The starting design is a 74-residue helical minibinder that lays its first two helices against a FeoA domain protein from Nostocales. All structures and binding effects described here are computed, and none has been measured in the laboratory.

Target sequence: MFTPFTIKGCSLELLKHGEQGIVAFCKIPDEKCRQELIAMGISVGTSITVKEKFPTFQIEVNNISFSIDKEIARVIYVRILDI

Starting design: SPEARRAAEKAGQFAEGFEVLFSLGASEEEIRNLADRQIEFVREEFSGEYRAEMIAFIRREARRYRELIRERAQ

Predicted structure:
């Protein structure tokens, strides 16, 4: 859920290189997507950093890097950490 | 055309973003900030008449959700 101290939220796909967000909601379309999120340790409250967006979408979760499809990046909604 | 299909699919994804934020209790300011990010994405990823059409769509959807939020607060 959104907190009173941040006014910015979007899907992970819309984050910029180097931005970090806290997962607020995942719009999971099917079991395959759910298992991928579980495998990466992604759930509400998880911190995600976007490391790179080209040639593939690369994120860091708990100091582990993952390459993900844009379809996955579209279902993860975050509150952007404004530092 | 392939370009028209890509634009329509992305517009649908933009509309979904507003719906998600609205369902989570977003403020008007949060809707405006999402629209700004979507417009920036469009300016980077689309050109020509599709760019202008998508920006217009985003602005209409953002206005609609801001109106819904104001009505809910009354």
């Amino acid at each position: 859920m959104f907190t009173p101290f941040t006014i910015k939220g979007c899907s992970l796909e819309l984050l910029k290189h180097g931005e970090q967000g806290i997962v607020a909601f995942c719009k999971i379309p099917d079991e395959k997507c759910r298992q991928e999120l579980i495998a990466m340790g992604i759930s509400v409250g998880t911190s995600i950093t976007v490391k790179e967006k080209f040639p593939t979408f690369q994120i860091e979760v708990n100091n582990i890097s993952f390459s993900i499809d844009k379809e996955i990046a579209r279902v993860i909604y975050v509150r952007i950490l404004d530092i | 055309s392939p370009e028209a299909r890509r634009a329509a699919e992305k517009a649908g994804q933009f509309a979904e973003g507003f719906e998600v934020l609205f369902s989570l209790g977003a403020s008007e300011e949060e809707i405006r900030n999402l629209a700004d990010r979507q417009i920036e994405f469009v300016r980077e990823e689309f050109s020509g008449e599709y760019r202008a059409e998508m920006i217009a769509f985003i602005r209409r959807e953002a206005r609609r959700y801001r109106e819904l939020i104001r009505e809910r607060a009354q």

On the binder's first helix, K10 and E16 form salt bridges with target E13 and K27, respectively, and Q13 hydrogen-bonds to target R74. Binder V20, L21 and L24 cover a patch made of target G9, F25 and Y77. On the second helix, E29, E30 and N33 meet the target loop containing I7 and K8, while binder L34, R37, E40 and F41 face the target's stretch from C10 to E19. This design is the initial running best, and each new design is made from, and compared with, the running best at that point.

With R37E, predicted binding is far weaker. The binder's arginine rests against target C10 and I80, hydrogen-bonds to the backbone of L14 and forms a salt bridge with E19, despite the nearby positive charge of K16. The variant cannot be placed reliably on the target, plausibly because glutamate cannot donate that hydrogen bond and would repel E19.

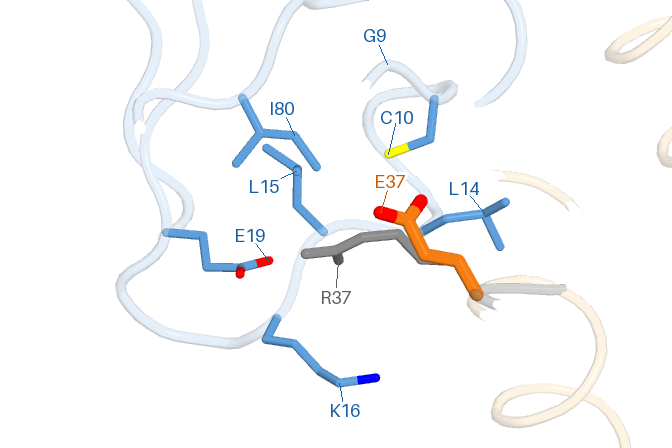
R37E laid onto the earlier design's pose, with the old side chain in gray, the new in orange and target residues, including L14, K16 and E19, in blue. In every panel, a dashed line is a polar contact in that particular model; the discussion ignores those that don't recur across predictions.

R37F is predicted to destabilize the complex severely. No dependable pose emerges. Phenylalanine could offer nonpolar contact but neither the hydrogen bond nor the salt bridge, which suggests that bulk alone does not satisfy this site.

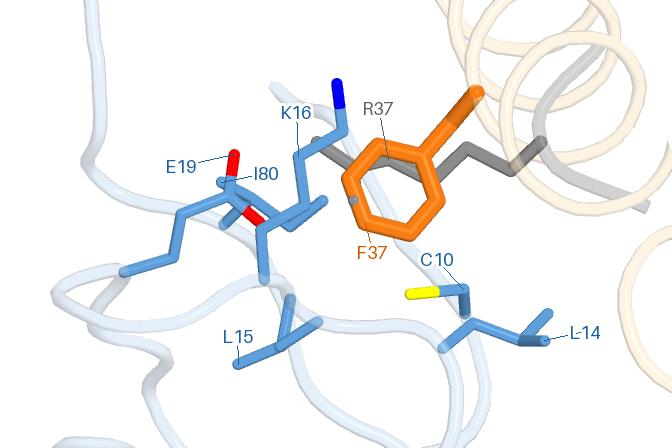
R37F with target C10, L14, E19 and I80.

The pair E16R/E29D gives a much lower predicted affinity. Arginine puts a positive charge where binder E16 paired with target K27, and aspartate shortens the side chain that lay against target I7. Charge repulsion is a reasonable suspect, but the binder's placement is uncertain and the two edits cannot be separated.

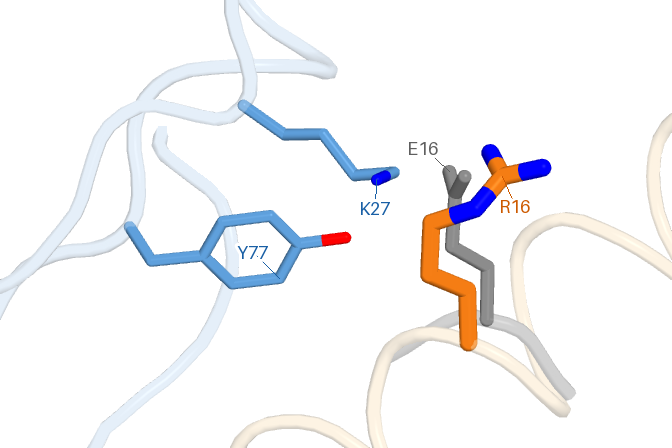
E16R beside target K27 and Y77.

Q38I, on the second helix, leaves predicted binding essentially unchanged. Glutamine and isoleucine both only graze target L14, so the added hydrophobicity seems to have little to act on. The edit is not kept.

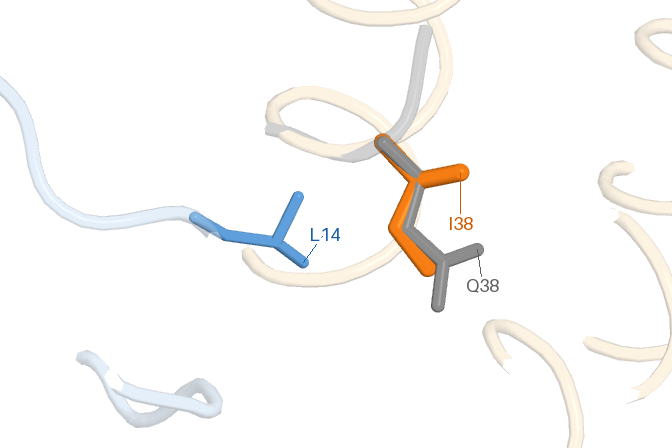
Q38I near target L14.

Predicted binding is greatly reduced by L24A. The leucine, late in the binder's first helix, sits against the ring of target F25. Alanine is probably too short to maintain this hydrophobic contact, although the variant yields no trustworthy pose to confirm it.

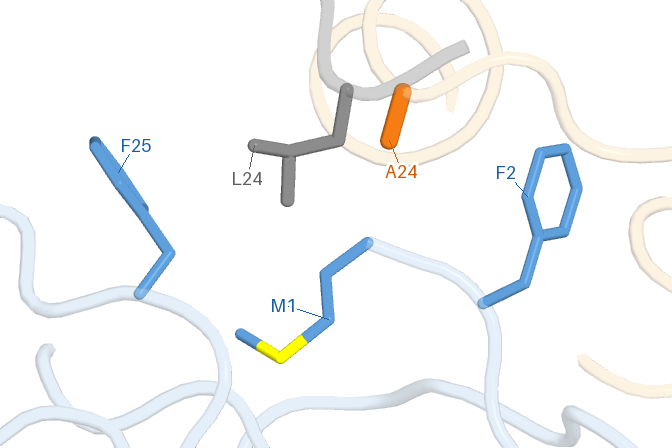
L24A with target M1, F2 and F25.

For R37F/R59N, predicted affinity is far lower. Binder R59 lies on the third helix and has no lasting contact with the target. The binding mode becomes uncertain, as it does with R37F alone, so the loss of R37 is enough to account for the result.

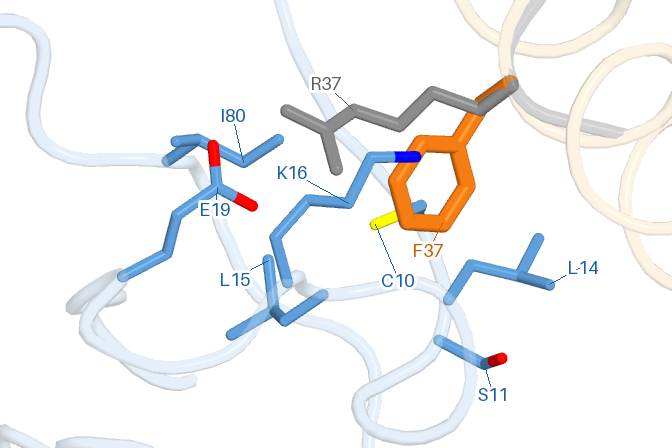
R37F laid onto the earlier design's pose, near target L14, K16 and E19.

N33F makes predicted binding far stronger. On the second helix, asparagine touched target K8 and hydrogen-bonded to the backbone of I7. Phenylalanine gives up that bond and lies across target K8, G9 and I80, while binder R37 exchanges its packing against target C10 and I80 for contact with K16. Burying a broad nonpolar ring appears to be worth more here than the hydrogen bond. This design becomes the running best.

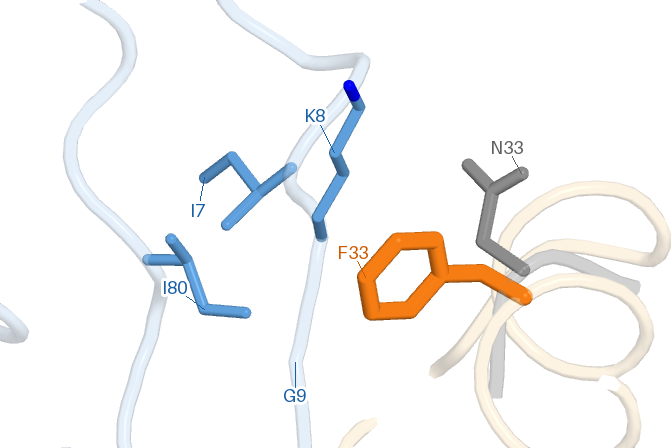
N33F among target I7, K8, G9 and I80.

F33G is predicted to destabilize the new complex greatly. Without a side chain, the position loses its steady contact with the target. Binder R37 returns to target C10 and I80, and binder L21 gains contact with target G9, but neither compensates. The missing ring is the likely cause, and glycine may also loosen the helix.

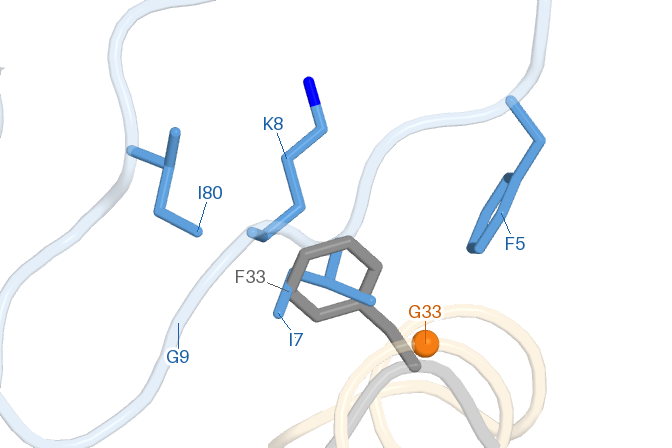
F33G with target I7, K8, G9 and I80.

Predicted binding is improved by S27N, in the loop between the binder's first two helices. Serine makes no persistent contact, asparagine only brushes target T6, and binder F33 loses its contact with target G9. These changes do not explain the gain, but the design is carried forward as the running best.

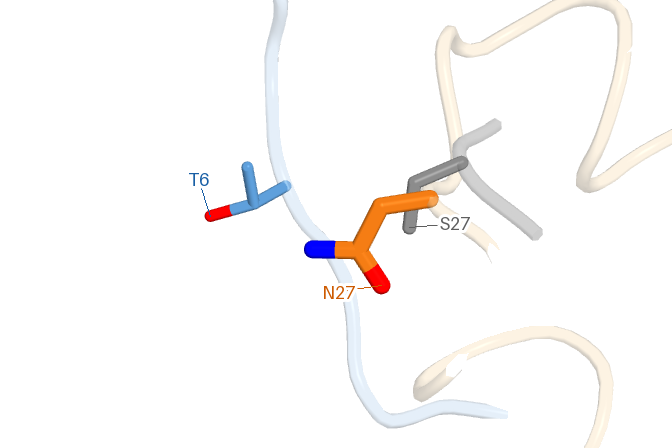
S27N near target T6.

With E16W, predicted affinity is much lower. In the running best, the glutamate leans on target K27. Tryptophan keeps that contact and also reaches target F25 and Y77, but binder L24 loses its hold on F25. The large ring may disturb the existing packing, a reading consistent with L24A, and its additional contacts do not make a better interface.

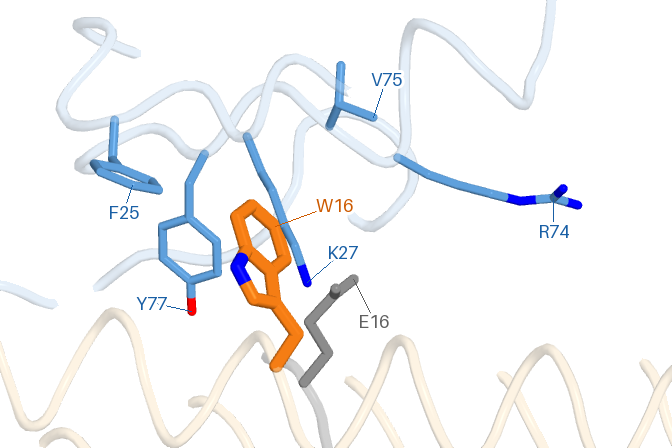
E16W with target F25, K27 and Y77.

When R37E is made in the current running best, predicted binding is again far weaker. The arginine's bonds to target E19 and the L14 backbone are no longer possible, and no reliable pose is found. Binder F33 evidently cannot offset the charge reversal.

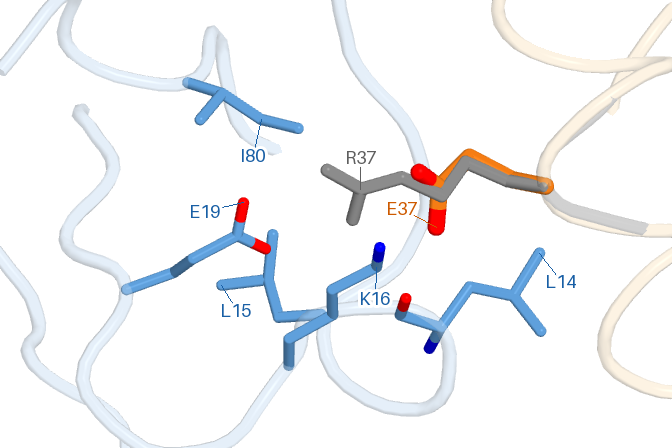
R37E laid onto the earlier design's pose, beside target L14, K16 and E19.

L21M/I69A is predicted to stabilize the complex. Leucine at binder position 21 touched target Y77, whereas the flexible methionine reaches target I7 and G9. Binder E30 also turns a packing contact with target T6 into a hydrogen bond. Position 69, on the binder's third helix, has no steady target contact before or after. Methionine is thus the more obvious explanation, but neither edit is tested alone. Both pass into the new running best.

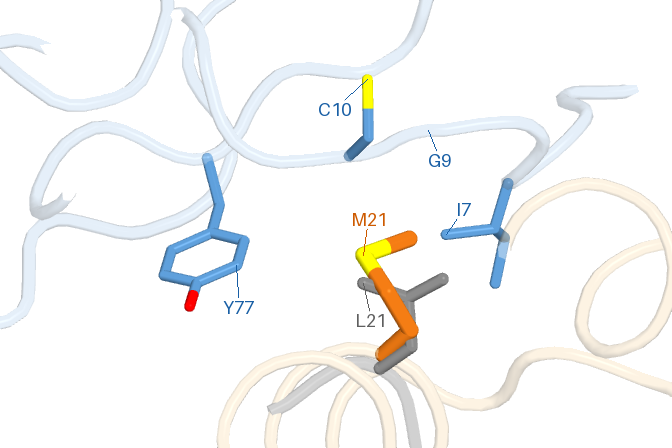
L21M among target I7, G9, C10 and Y77.

In the design M21I/F33N, predicted binding is sharply reduced. Isoleucine loses methionine's contact with target I7 and scarcely reaches G9. Asparagine only skims target K8, where phenylalanine covered K8, I80 and I83, and binder E29 loses a salt bridge to target K8. The earlier single edits at position 33 suggest that removing the ring is costly, while the share due to M21I is unknown.

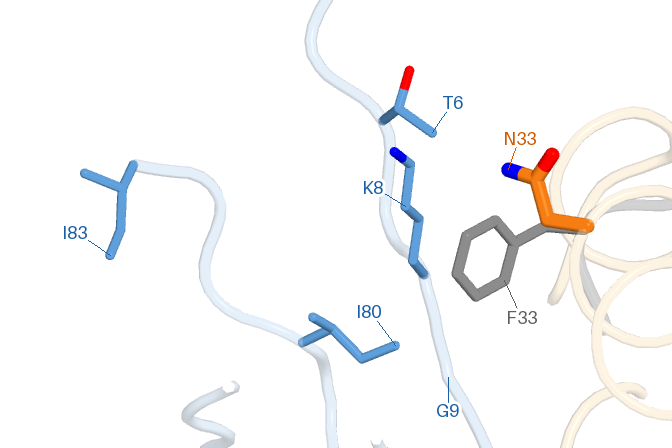
F33N with target K8, I80 and I83.

V20Y/R37F gives a far lower predicted affinity. The binder's valine fits against target F25 and Y77, where tyrosine might be too large, but the variant's pose is too uncertain to tell. Since R37F is very damaging by itself, this design says little about position 20.

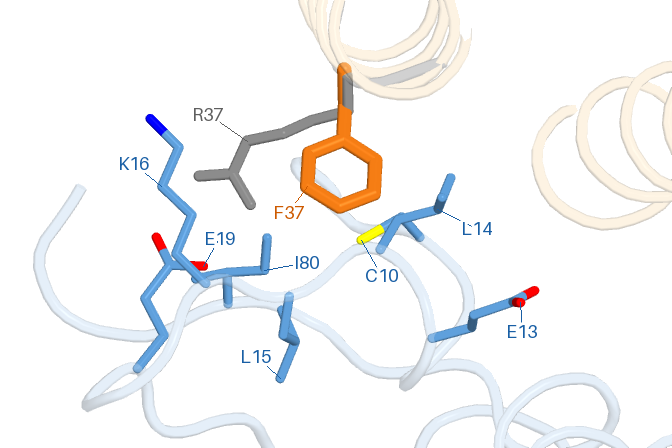
R37F laid onto the earlier design's pose, with target C10, L14, K16 and E19.

Predicted binding is weaker with G17I. The glycine, on the first helix, makes only glancing contact with target Y77. Isoleucine presses against target S11, L14 and Y77, while binder M21 loses target I7 and binder E30 trades its hydrogen bond to target T6 for simple packing. The branched side chain may act as a wedge where the helix needs to approach closely.

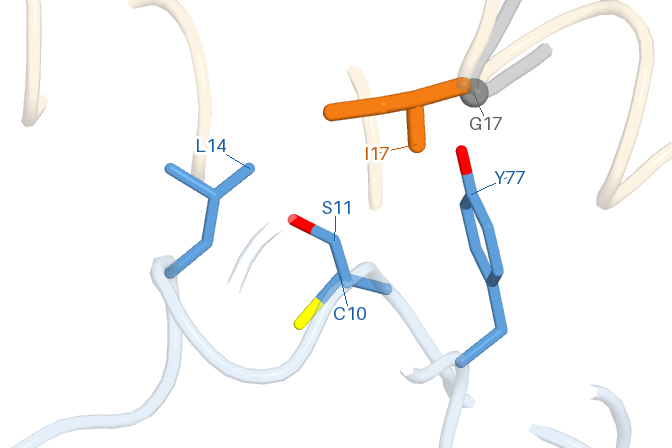
G17I among target C10, S11, L14 and Y77.

The reversion N27S leaves predicted affinity about the same. Neither residue engages the target steadily, and the only new contact is packing between binder E30 and target T6. The earlier benefit of asparagine may therefore depend on the surrounding sequence. The running best retains N27.

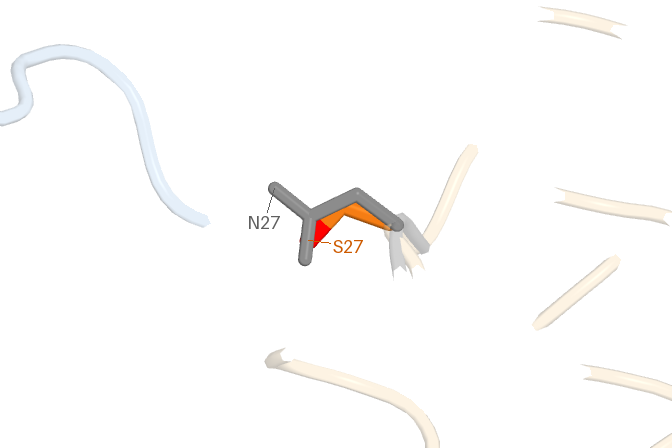
N27S, with no target residue close enough to be drawn.

E30M/R37F is predicted to destabilize the complex strongly. Binder E30 hydrogen-bonds to target T6 and the backbone of I7, and rests against I7 and K8. Methionine cannot reproduce those bonds, but with R37 also replaced and no credible pose to inspect, its own cost cannot be judged.

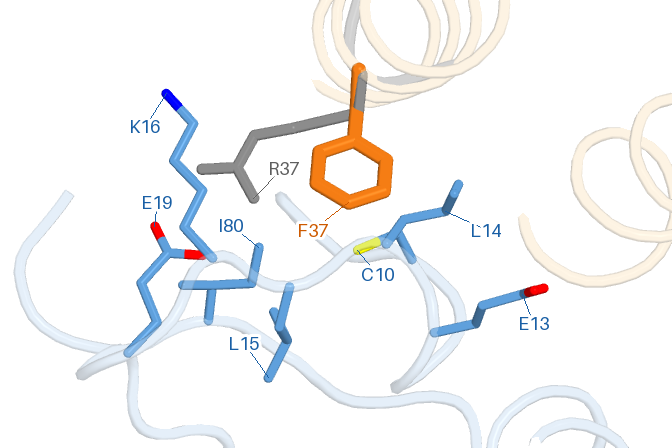
R37F laid onto the earlier design's pose, near target E13, L14, K16 and E19.

With E29Y, predicted binding is effectively unchanged. The glutamate, early in the second helix, lies against target K8 and forms a salt bridge with it, whereas tyrosine makes no lasting contact. That salt bridge apparently contributes little, as is common for charge pairs open to water. The edit is not adopted.

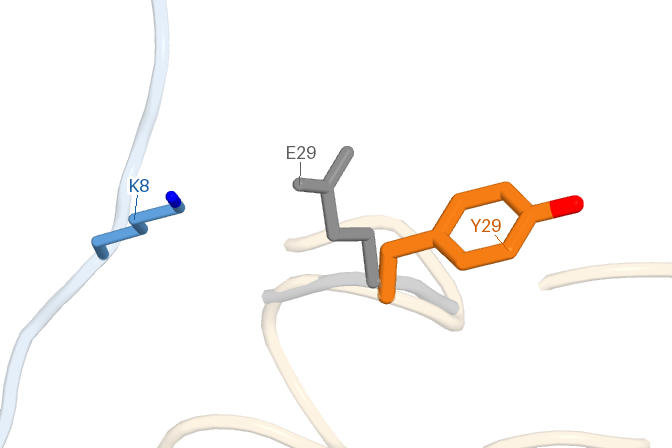
E29Y beside target K8.

The best design overall carries L21M/S27N/N33F/I69A. Its predicted binding is far stronger than that of the starting design, and its interface is modelled with confidence.

Final design: SPEARRAAEKAGQFAEGFEVMFSLGANEEEIRFLADRQIEFVREEFSGEYRAEMIAFIRREARRYRELARERAQ

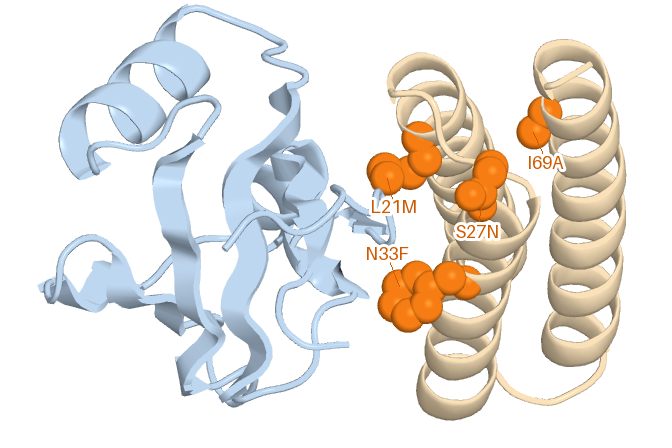
The whole final complex, with the target in pale blue, the binder in pale orange and the side chains that differ from the start as orange spheres.

Against this target, the predictions favor a second helix with arginine at position 37, bonded to target E19 and the L14 backbone, and a large nonpolar ring at 33, covering target K8, I80 and I83. On the first helix they favor leucine at 24 against target F25, glycine over isoleucine at 17 and glutamate over tryptophan at 16. Methionine at 21, facing target I7 and G9, is supported only in combination with I69A. Binder V20 and E30 supply hydrophobic packing and hydrogen bonds, respectively, though neither is tested alone, while position 29 tolerates tyrosine and the preference at 27 is inconsistent. The changes to avoid, by these predictions, are an acidic or aromatic residue at 37, small side chains at 24 or 33, and bulk at 16 or 17 that gains contacts at the expense of those already in place.